# Designing a nanobody against an RNase H-like domain from Austropuccinia psidii

The target was a reverse transcriptase RNase H-like domain-containing protein from the rust fungus Austropuccinia psidii MF-1.

Target sequence: MTQERIKAYEKIRKDLTEAPLLLMPDWNIPFKLYIDACGDGLGAALHQVQIIDDKPTEGPVCYISRQFKPTEARYGASQMESLCLVWALKKLHYYLDGIFFEVITDCNSVKSLLSMKTPNRHMLRWQIAIQEYRGNMTIVHKAEKFTRMLMDLAGGH

Starting nanobody: QVQLVESGGGLVQAGGSLRLSCAASGFIDSTYDMGWYRQAPGKEREFVAAISPIINFAYYADSVKGRFTISRDNAKNTVYLQMNSLKPEDTAVYYCAVLRLPPSGGRAEDAYWGQGTQVTVSS

Here is the predicted structure of the unmutated complex.
């Protein structure tokens, strides 16, 4: 049926044209780093708000993701989100070194990692790993709905 | 529901200054960028300035850079627009706005608008 083939073509074309376009980073603009840890793995989206055609435009600069390692799959939710932050900072060091950025998360335990006075051995290693960003990083808690929506739109990488 | 109330508009001679205020109430999440748009008669609403509340990063339309300064007082949940060296072409209704992230990326969507305050710059 030619009608069914036309519908299939239009759906594919629509999906391709609606995919997010990546922004070129502007090194004078702070980043927004969205992090989310889910049952299968870690995800992060790096964004900026730039003025494009005289209008403020927020868009992705890059997306990263990976699956949990077997040992990581047994972590609790707060540990998984802390791991996600540490991993994202290491992976995105090129962008984040020496620039201000917000970390946007649906989990308050990430804030606790920065301020914990008596960390266990795992938490201490993570605390040390993020120390170089502490002066430029601000943790922001936002509703889970916004974070999941952005990670879903990142294509489930 | 979030409510935005603008104030500080008025009539001023070219070269003069005005300071606009926008008080937000019912707004729980202070992490959204807040800003100002303006609309002159017969023209589309255009972006003026916005500020990120957490890191206090301010950004401006080219037409107002160097003349306008946006600031935020988080304790009062209020955003200010200091307008200096005003020109007749700055005449417009100025709207306070909360900028919202689109799910797919792209232009920021404005979630909430104020009622607007008139600024008139006479020659």
């Amino acid at each position: 049926m030619t009608q069914e083939r036309i519908k299939a073509y239009e759906k594919i074309r629509k999906d391709l044209t609606e995919a997010p376009l990546l922004l070129m980073p502007d090194w004078n603009i702070p980043f927004k780093l969205y992090i989310d840890a889910c049952g299968d793995g870690l995800g992060a989206a790096l964004h900026q708000v730039q003025i494009i055609d005289d209008k403020p435009t927020e868009g992705p600069v890059c997306y990263i993701s990976r699956q949990f390692k077997p040992t990581e799959a047994r972590y609790g939710a707060s540990q998984m989100e802390s791991l996600c932050l540490v991993w994202a900072l290491k992976k995105l060091h090129y962008y984040l070194d020496g620039i201000f950025f917000e970390v946007i998360t649906d989990c308050n335990s990430v804030k606790s990692l920065l301020s914990m006075k008596t960390p266990n051995r795992h938490m201490l290693r993570w605390q040390i790993a993020i120390q170089e960003y502490r002066g430029n990083m601000t943790i922001v808690h936002k509703a889970e709905k916004f974070t999941r929506m952005l990670m879903d739109l990142a294509g489930g990488h | 529901q979030v409510q935005l109330v603008e104030s500080g508009g008025g009539l001023v001679q070219a070269g003069g200054s005005l300071r606009l205020s926008c008080a937000a109430s019912g707004f729980i999440d202070s992490t959204y960028d807040m800003g100002w748009y303006r609309q002159a008669p017969g023209k589309e609403r255009e972006f003026v300035a916005a500020i990120s509340p957490i890191i206090n990063f301010a950004y401006y339309a080219d037409s107002v850079k160097g003349r306008f300064t946006i600031s935020r007082d988080n304790a009062k949940n209020t955003v200010y627009l200091q307008m200096n060296s005003l020109k007749p072409e700055d005449t417009a209704v100025y709207y306070c706005a909360v900028l919202r992230l689109p799910p797919s990326g792209g232009r920021a969507e404005d979630a909430y608008w104020g009622q607007g305050t008139q600024v008139t710059v006479s020659s």

The site spanned several target strands and adjoining loops, mixing nonpolar residues such as Pro30, Val49 and Pro56 with charged ones such as Lys55 and Glu58. Numbering runs sequentially along each chain, without an antibody scheme. All structures and outcomes here were computed, and no affinity was measured.

## Round 1

Once Arg107→Pro was introduced in the nanobody's CDR3, the predicted interaction strengthened. The arginine had lain against target Lys55, pairing two positive charges, whereas proline only grazed target residues 55–57. Relief of that repulsion probably helped, perhaps along with a stiffer loop. The change was kept.

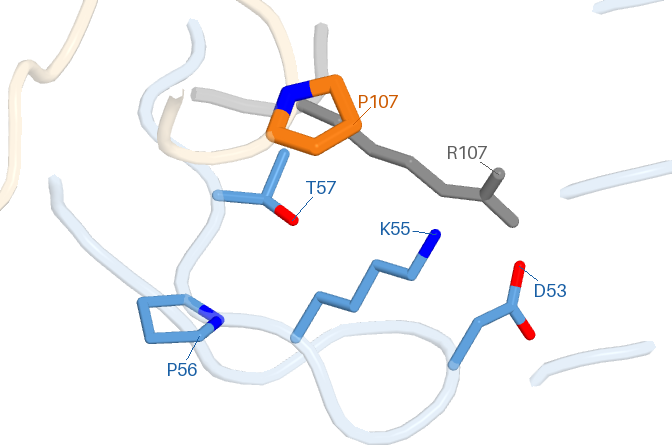
Arg107→Pro near target Lys55, Pro56 and Thr57, with the old side chain gray, the new one orange and target residues blue. Each close-up shows one of several predicted models, with close polar atoms joined by dashes; the text goes by what most predictions agree on, which may be fewer bonds.

## Round 2

Phe57→Tyr in CDR2 left the nanobody an about equally good binder in the prediction. Both rings rested on target Ile29 and Pro30, so the hydroxyl seemed to add little. Phenylalanine stayed.

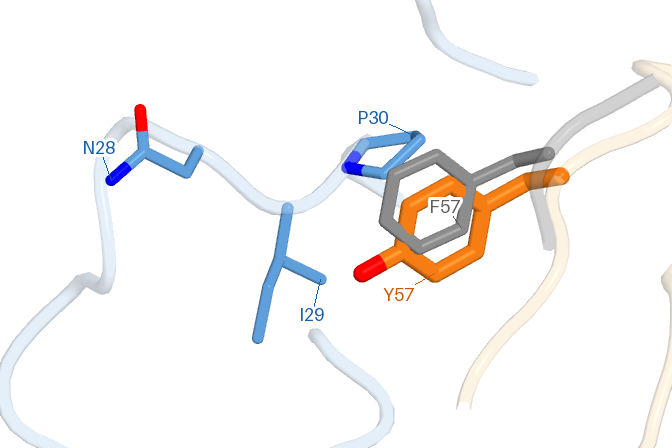
Phe57→Tyr beside target Asn28, Ile29 and Pro30.

## Round 3

Tyr59→Phe in CDR2, with Leu99→Arg and Leu101→Phe in CDR3, sharply reduced predicted affinity. The original residues had together covered target Val49, Pro56 and Glu58. The variant could not be placed reliably, leaving the cause uncertain, though arginine seems a poor partner for a proline ring.

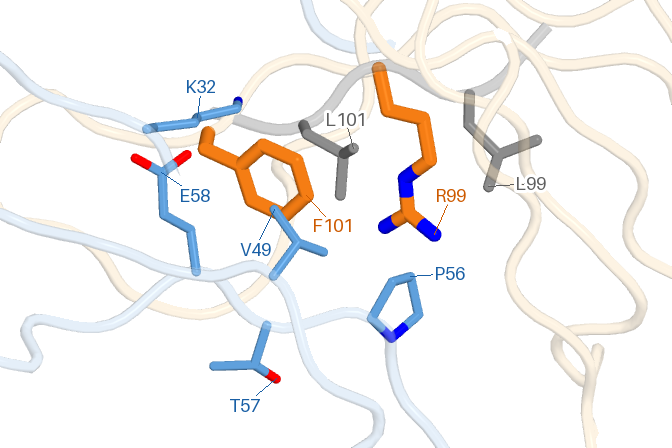
Leu99→Arg and Leu101→Phe near target Val49, Pro56 and Glu58.

## Round 4

After Arg100→His in CDR3, predicted affinity was about level with the best design so far. Neither residue made lasting contact with the target, which may explain the indifference. Arginine stayed.

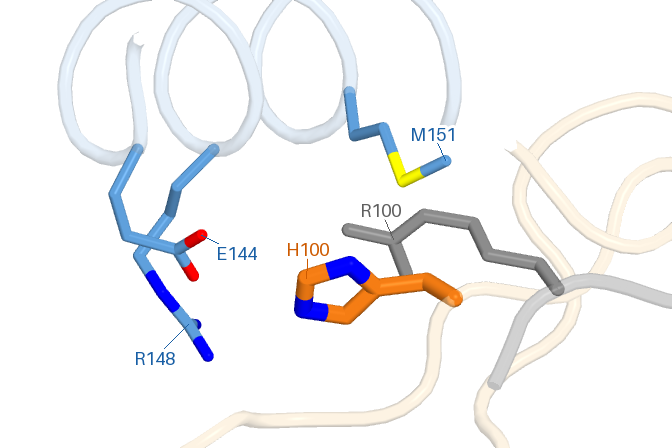
Arg100→His with target Glu144, Arg148 and Met151.

## Round 5

With Phe57→Tyr plus Gly105→Tyr and Gly106→Glu in CDR3, the predicted binding outlook was negative. Tyr57 kept the old ring's contacts and Tyr105 reached target Pro20 and Tyr63, but the nanobody shifted. It lost its backbone hydrogen bonds from position 106 to target Glu58 and from Ala108 to target Pro56. Since Tyr57 alone had been neutral, the glycine replacements were the likelier cause.

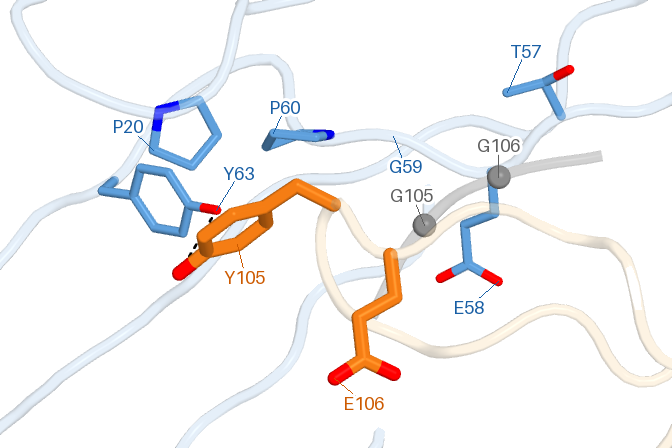
Gly105→Tyr and Gly106→Glu near target Pro20, Glu58 and Tyr63.

## Round 6

Once Ile55→Gln in CDR2 and Pro103→Asn and Pro107→Gly in CDR3 were introduced, the modelled interaction weakened greatly. Ile55 had leaned on target Pro30 and Glu102, and Pro103 on target Tyr34. No credible arrangement emerged for the variant. Lost nonpolar surface and a floppier CDR3 could both have contributed.

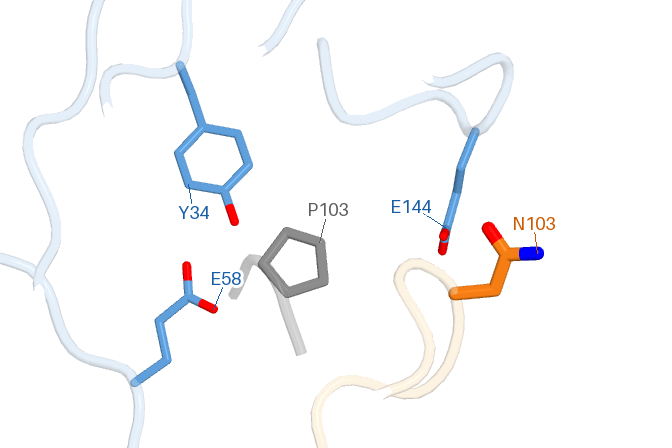
Pro103→Asn laid onto the earlier pose, with target Tyr34, Glu58 and Glu144.

## Round 7

Phe57→Leu left the nanobody a much weaker predicted binder, without a dependable position on the target. Leucine is hydrophobic too, so the target's Ile29–Pro30 patch apparently needed the broad, flat face that phenylalanine and tyrosine share.

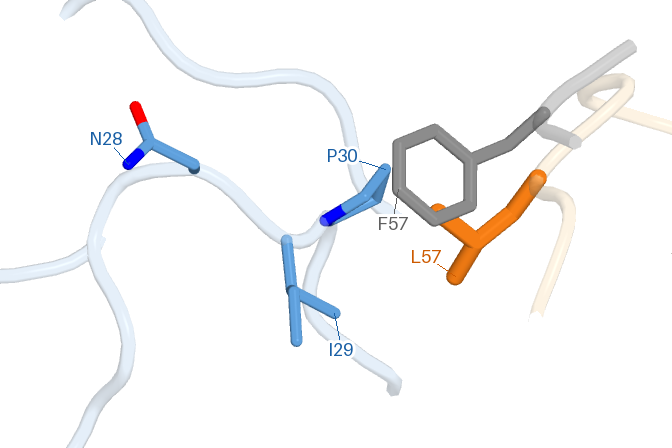
Phe57→Leu beside target Asn28, Ile29 and Pro30.

## Round 8

Asp33→Leu in CDR1, with Ile54→Val and Phe57→Tyr in CDR2, enhanced predicted affinity. Leu33 settled against target Pro56, where aspartate had found no partner. Val54 kept target Thr138 and Val140 but released Glu102, while Tyr57 retained its packing and added a hydrogen bond to the target's Asn28 backbone.

Some contacts lapsed, including the bond from nanobody Ser52 to target Glu102. Extra nonpolar cover on Pro56 is a plausible source of the gain, but it was not isolated. All three changes were carried forward.

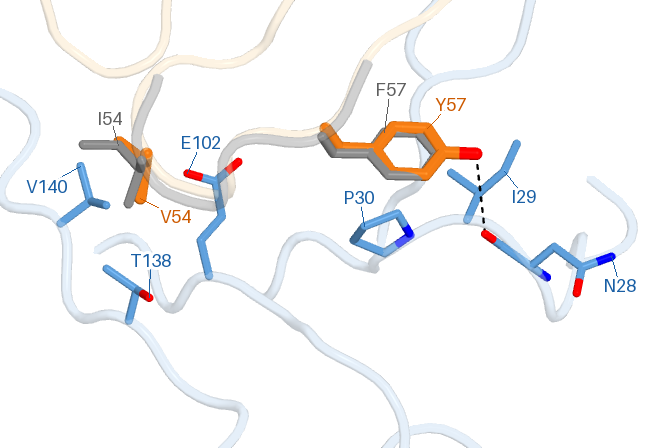
Phe57→Tyr and Ile54→Val with target Asn28, Ile29, Pro30, Thr138 and Val140.

## Round 9

After Tyr32→Trp in CDR1, Asn56→Gly in CDR2 and Asp110→Tyr in CDR3, the model showed a gain in affinity over the best design so far. Their own contacts did not explain it: position 32 still only brushed target Lys142, and the others had no stable partner before or after. Nanobody Thr31 gained a hydrogen bond to target Lys32 involving the backbone, hinting at an indirect adjustment. All three were kept.

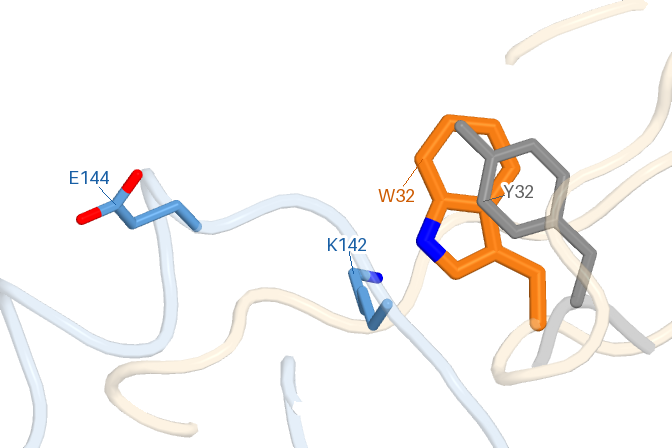
Tyr32→Trp near target Lys142 and Glu144.

## Round 10

For Tyr57→Val, Leu99→Trp and Leu101→Phe, the computed binding outlook was unfavorable. Valine held target Pro30 but lost Ile29 and the Asn28 bond, and Trp99 came away from target Pro56. Phe101 spread onto target Pro56 and Thr57, evidently not enough to compensate.

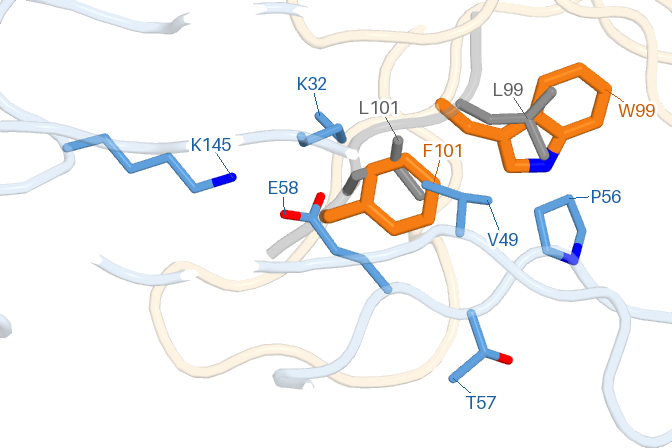
Leu99→Trp and Leu101→Phe near target Val49, Pro56, Thr57 and Glu58.

## Round 11

Once Thr31→Ser in CDR1 and Ser104→His and Gly106→Arg in CDR3 were introduced, the predicted interaction weakened. Serine preserved the hydrogen bonds to target Lys32 and Lys142 but, lacking threonine's methyl, lost target Ile104. His104 reached target Pro20. Arg106 gave up the backbone bond to target Glu58, though neighboring Gly105 took it over, and nanobody Pro103 left target Phe146. No single loss could be blamed.

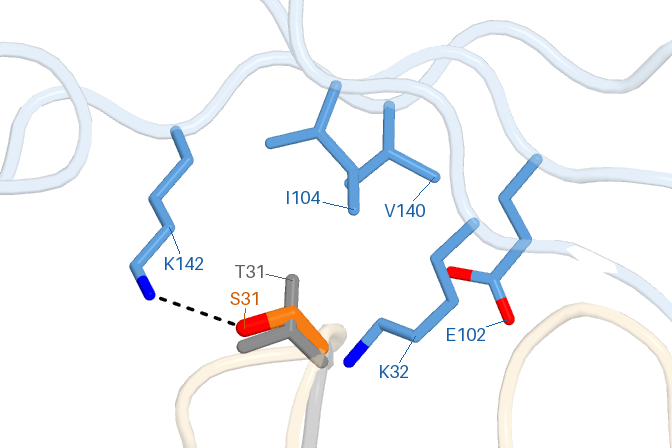
Thr31→Ser among target Lys32, Ile104 and Lys142.

## Round 12

Asp29→Tyr and Thr31→Glu in CDR1, with Ser52→Tyr in CDR2, left the nanobody a weaker binder in the model. Tyr29 and Glu31 met target Ala143, and the bulkier Tyr52 reached target Val49 and Glu102. These additions apparently did not repay the loss of Thr31's contacts with target Lys32, Ile104 and Lys142, or of Tyr57's bond to target Asn28.

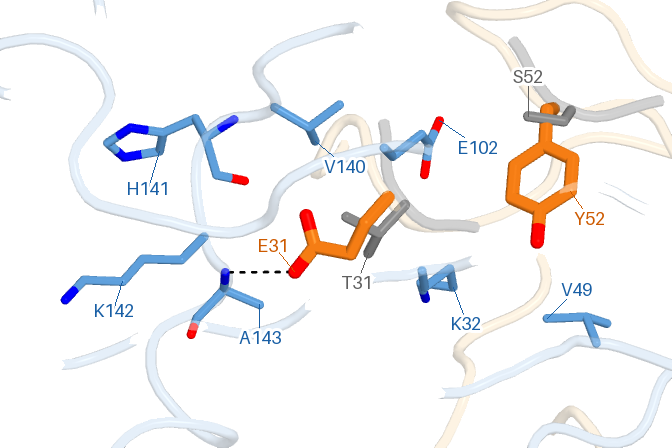
Thr31→Glu and Ser52→Tyr near target Lys32, Val49, Glu102 and Ala143.

## Round 13

The substitutions Leu33→Ile, Tyr59→His and Gly106→Tyr greatly reduced predicted affinity. The old residues had engaged target Pro56, Val49 with Ile51, and the Glu58 backbone, respectively. With three contact points disturbed and no trustworthy complex to inspect, their effects could not be separated.

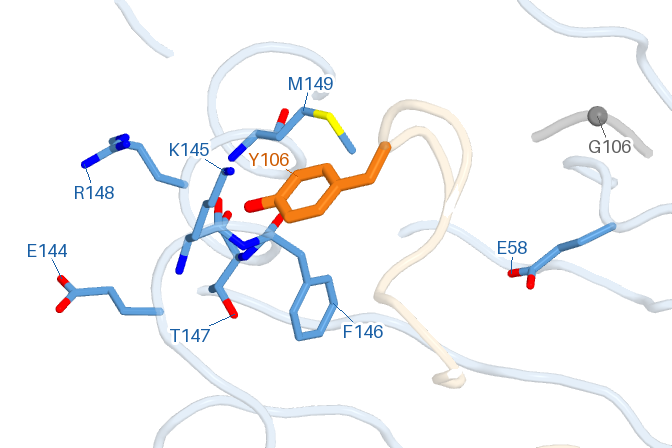
Gly106→Tyr laid onto the earlier pose, near target Glu58, Phe146 and Met149.

## Round 14

After Tyr59→Ile, with Pro102→Asn and Gly106→His in CDR3, predicted affinity fell far below the best design so far. Ile59 kept target Ile51 but lost Val49, and Asn102, like the proline, made only glancing contact. His106 lost the backbone bond to target Glu58, while nanobody Leu33 slipped off target Pro56. Glycine's freedom to bend may be what permits that bond at 106.

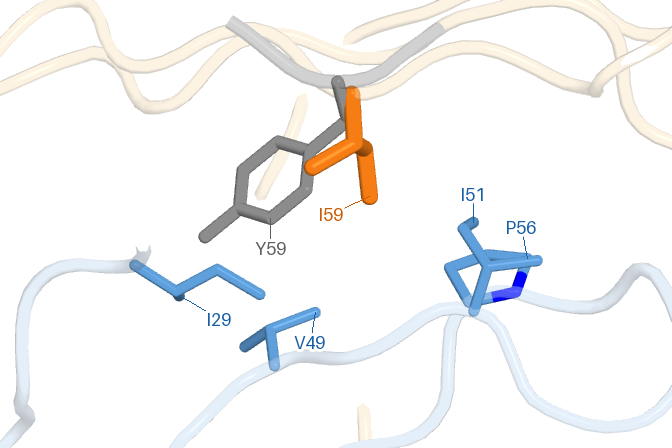
Tyr59→Ile near target Val49, Ile51 and Pro56.

## Round 15

With Ser52→Gly, Leu99→Asp and Pro102→Lys, the predicted binding outlook was strongly negative. Positions 52 and 102 had been marginal contacts and gained nothing. Asp99 scarcely reached target Pro56, where leucine had packed, and nanobody Ala108 lost its packing there too. A charge beside that nonpolar ring was a likely contributor.

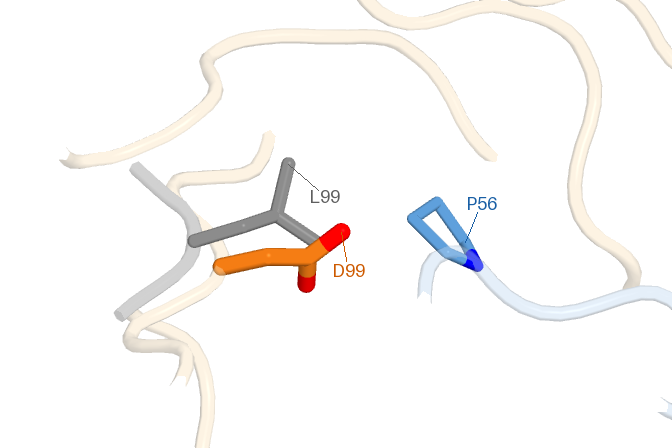
Leu99→Asp beside target Pro56.

## Round 16

Once Asp29→Glu, Tyr57→Met and Ser104→Tyr were introduced, the computed interaction weakened. Glu29 bonded to the backbone of target Ala143 and Glu144, and Tyr104 lay against target Met149. Methionine still covered target Ile29 and Pro30 but lost the Asn28 bond. The decline despite new contacts fitted a preference for a ring at 57, without proving it.

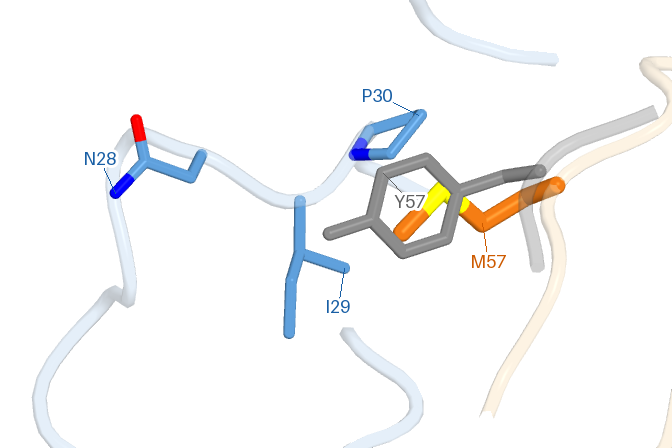
Tyr57→Met beside target Asn28, Ile29 and Pro30.

## Round 17

Leu99→Lys left the nanobody a far weaker predicted binder. Lysine did not hold target Pro56, nanobody Ala108 lost its backbone bond to that residue, and Thr31 parted from target Lys32 and Ile104. New contacts elsewhere did not make up for this. As a lone change, it suggested that a compact, nonpolar residue at 99 helps seat the wider interface.

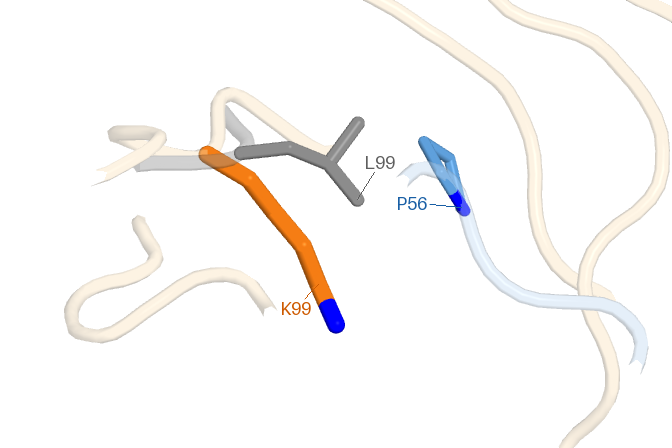
Leu99→Lys beside target Pro56.

## Round 18

Leu33→Val, Tyr57→Arg and Gly105→Ala together cut predicted affinity steeply, and no convincing binding mode remained. Leu33 had packed against target Pro56 and Tyr57 against target Ile29 and Pro30, while Gly105 had only skimmed target Glu58. Shortening the leucine and trading the ring for a charge were both plausible causes.

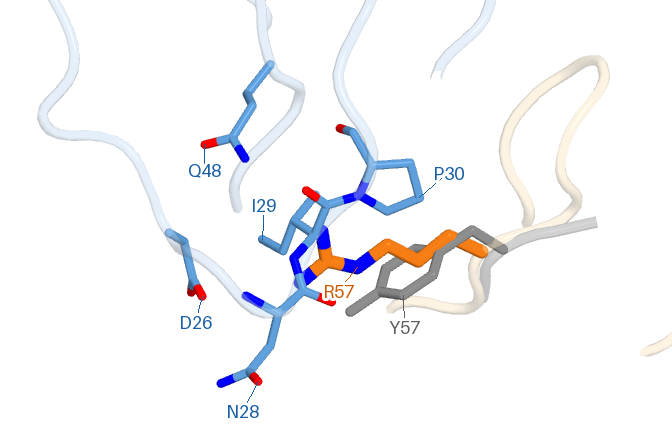
Tyr57→Arg laid onto the earlier pose, near target Asn28, Ile29 and Pro30.

## What this target wants from a binder

The best design overall came from round 9, with a confidently modelled interface and far better predicted binding than the start. It carried Tyr32→Trp, Asp33→Leu, Ile54→Val, Asn56→Gly, Phe57→Tyr, Arg107→Pro and Asp110→Tyr.

Final nanobody: QVQLVESGGGLVQAGGSLRLSCAASGFIDSTWLMGWYRQAPGKEREFVAAISPVIGYAYYADSVKGRFTISRDNAKNTVYLQMNSLKPEDTAVYYCAVLRLPPSGGPAEYAYWGQGTQVTVSS

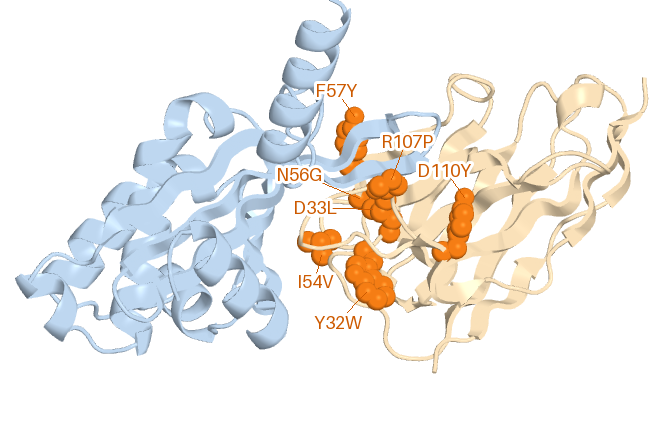
The final complex, with the target pale blue, the nanobody pale orange and side chains that differ from the start as orange spheres.

The predictions favor nonpolar cover on target Pro56, supplied by nanobody Leu33, Leu99, Ala108 and framework Phe47, and an aromatic ring at nanobody position 57 against target Ile29 and Pro30. Nanobody Tyr59 and Leu101 extended that cover over target Val49, while Val54, Ile55 and Pro103 met target Val140, Pro30 and Phe146, respectively.

They also favor keeping nanobody Thr31, which combined hydrogen bonds with packing on target Ile104, and Gly106, which joined Ala108 in bonding to the backbone of the target's Pro56–Glu58 strand. Both preferences rest on grouped changes.

The clearest things to avoid, judging by single changes in the models, are arginine at 107 beside target Lys55, lysine at 99 and leucine in place of the ring at 57. Grouped changes further argue against other charged or bulky residues at 99, large side chains at 106, and new peripheral contacts gained at the expense of these central ones.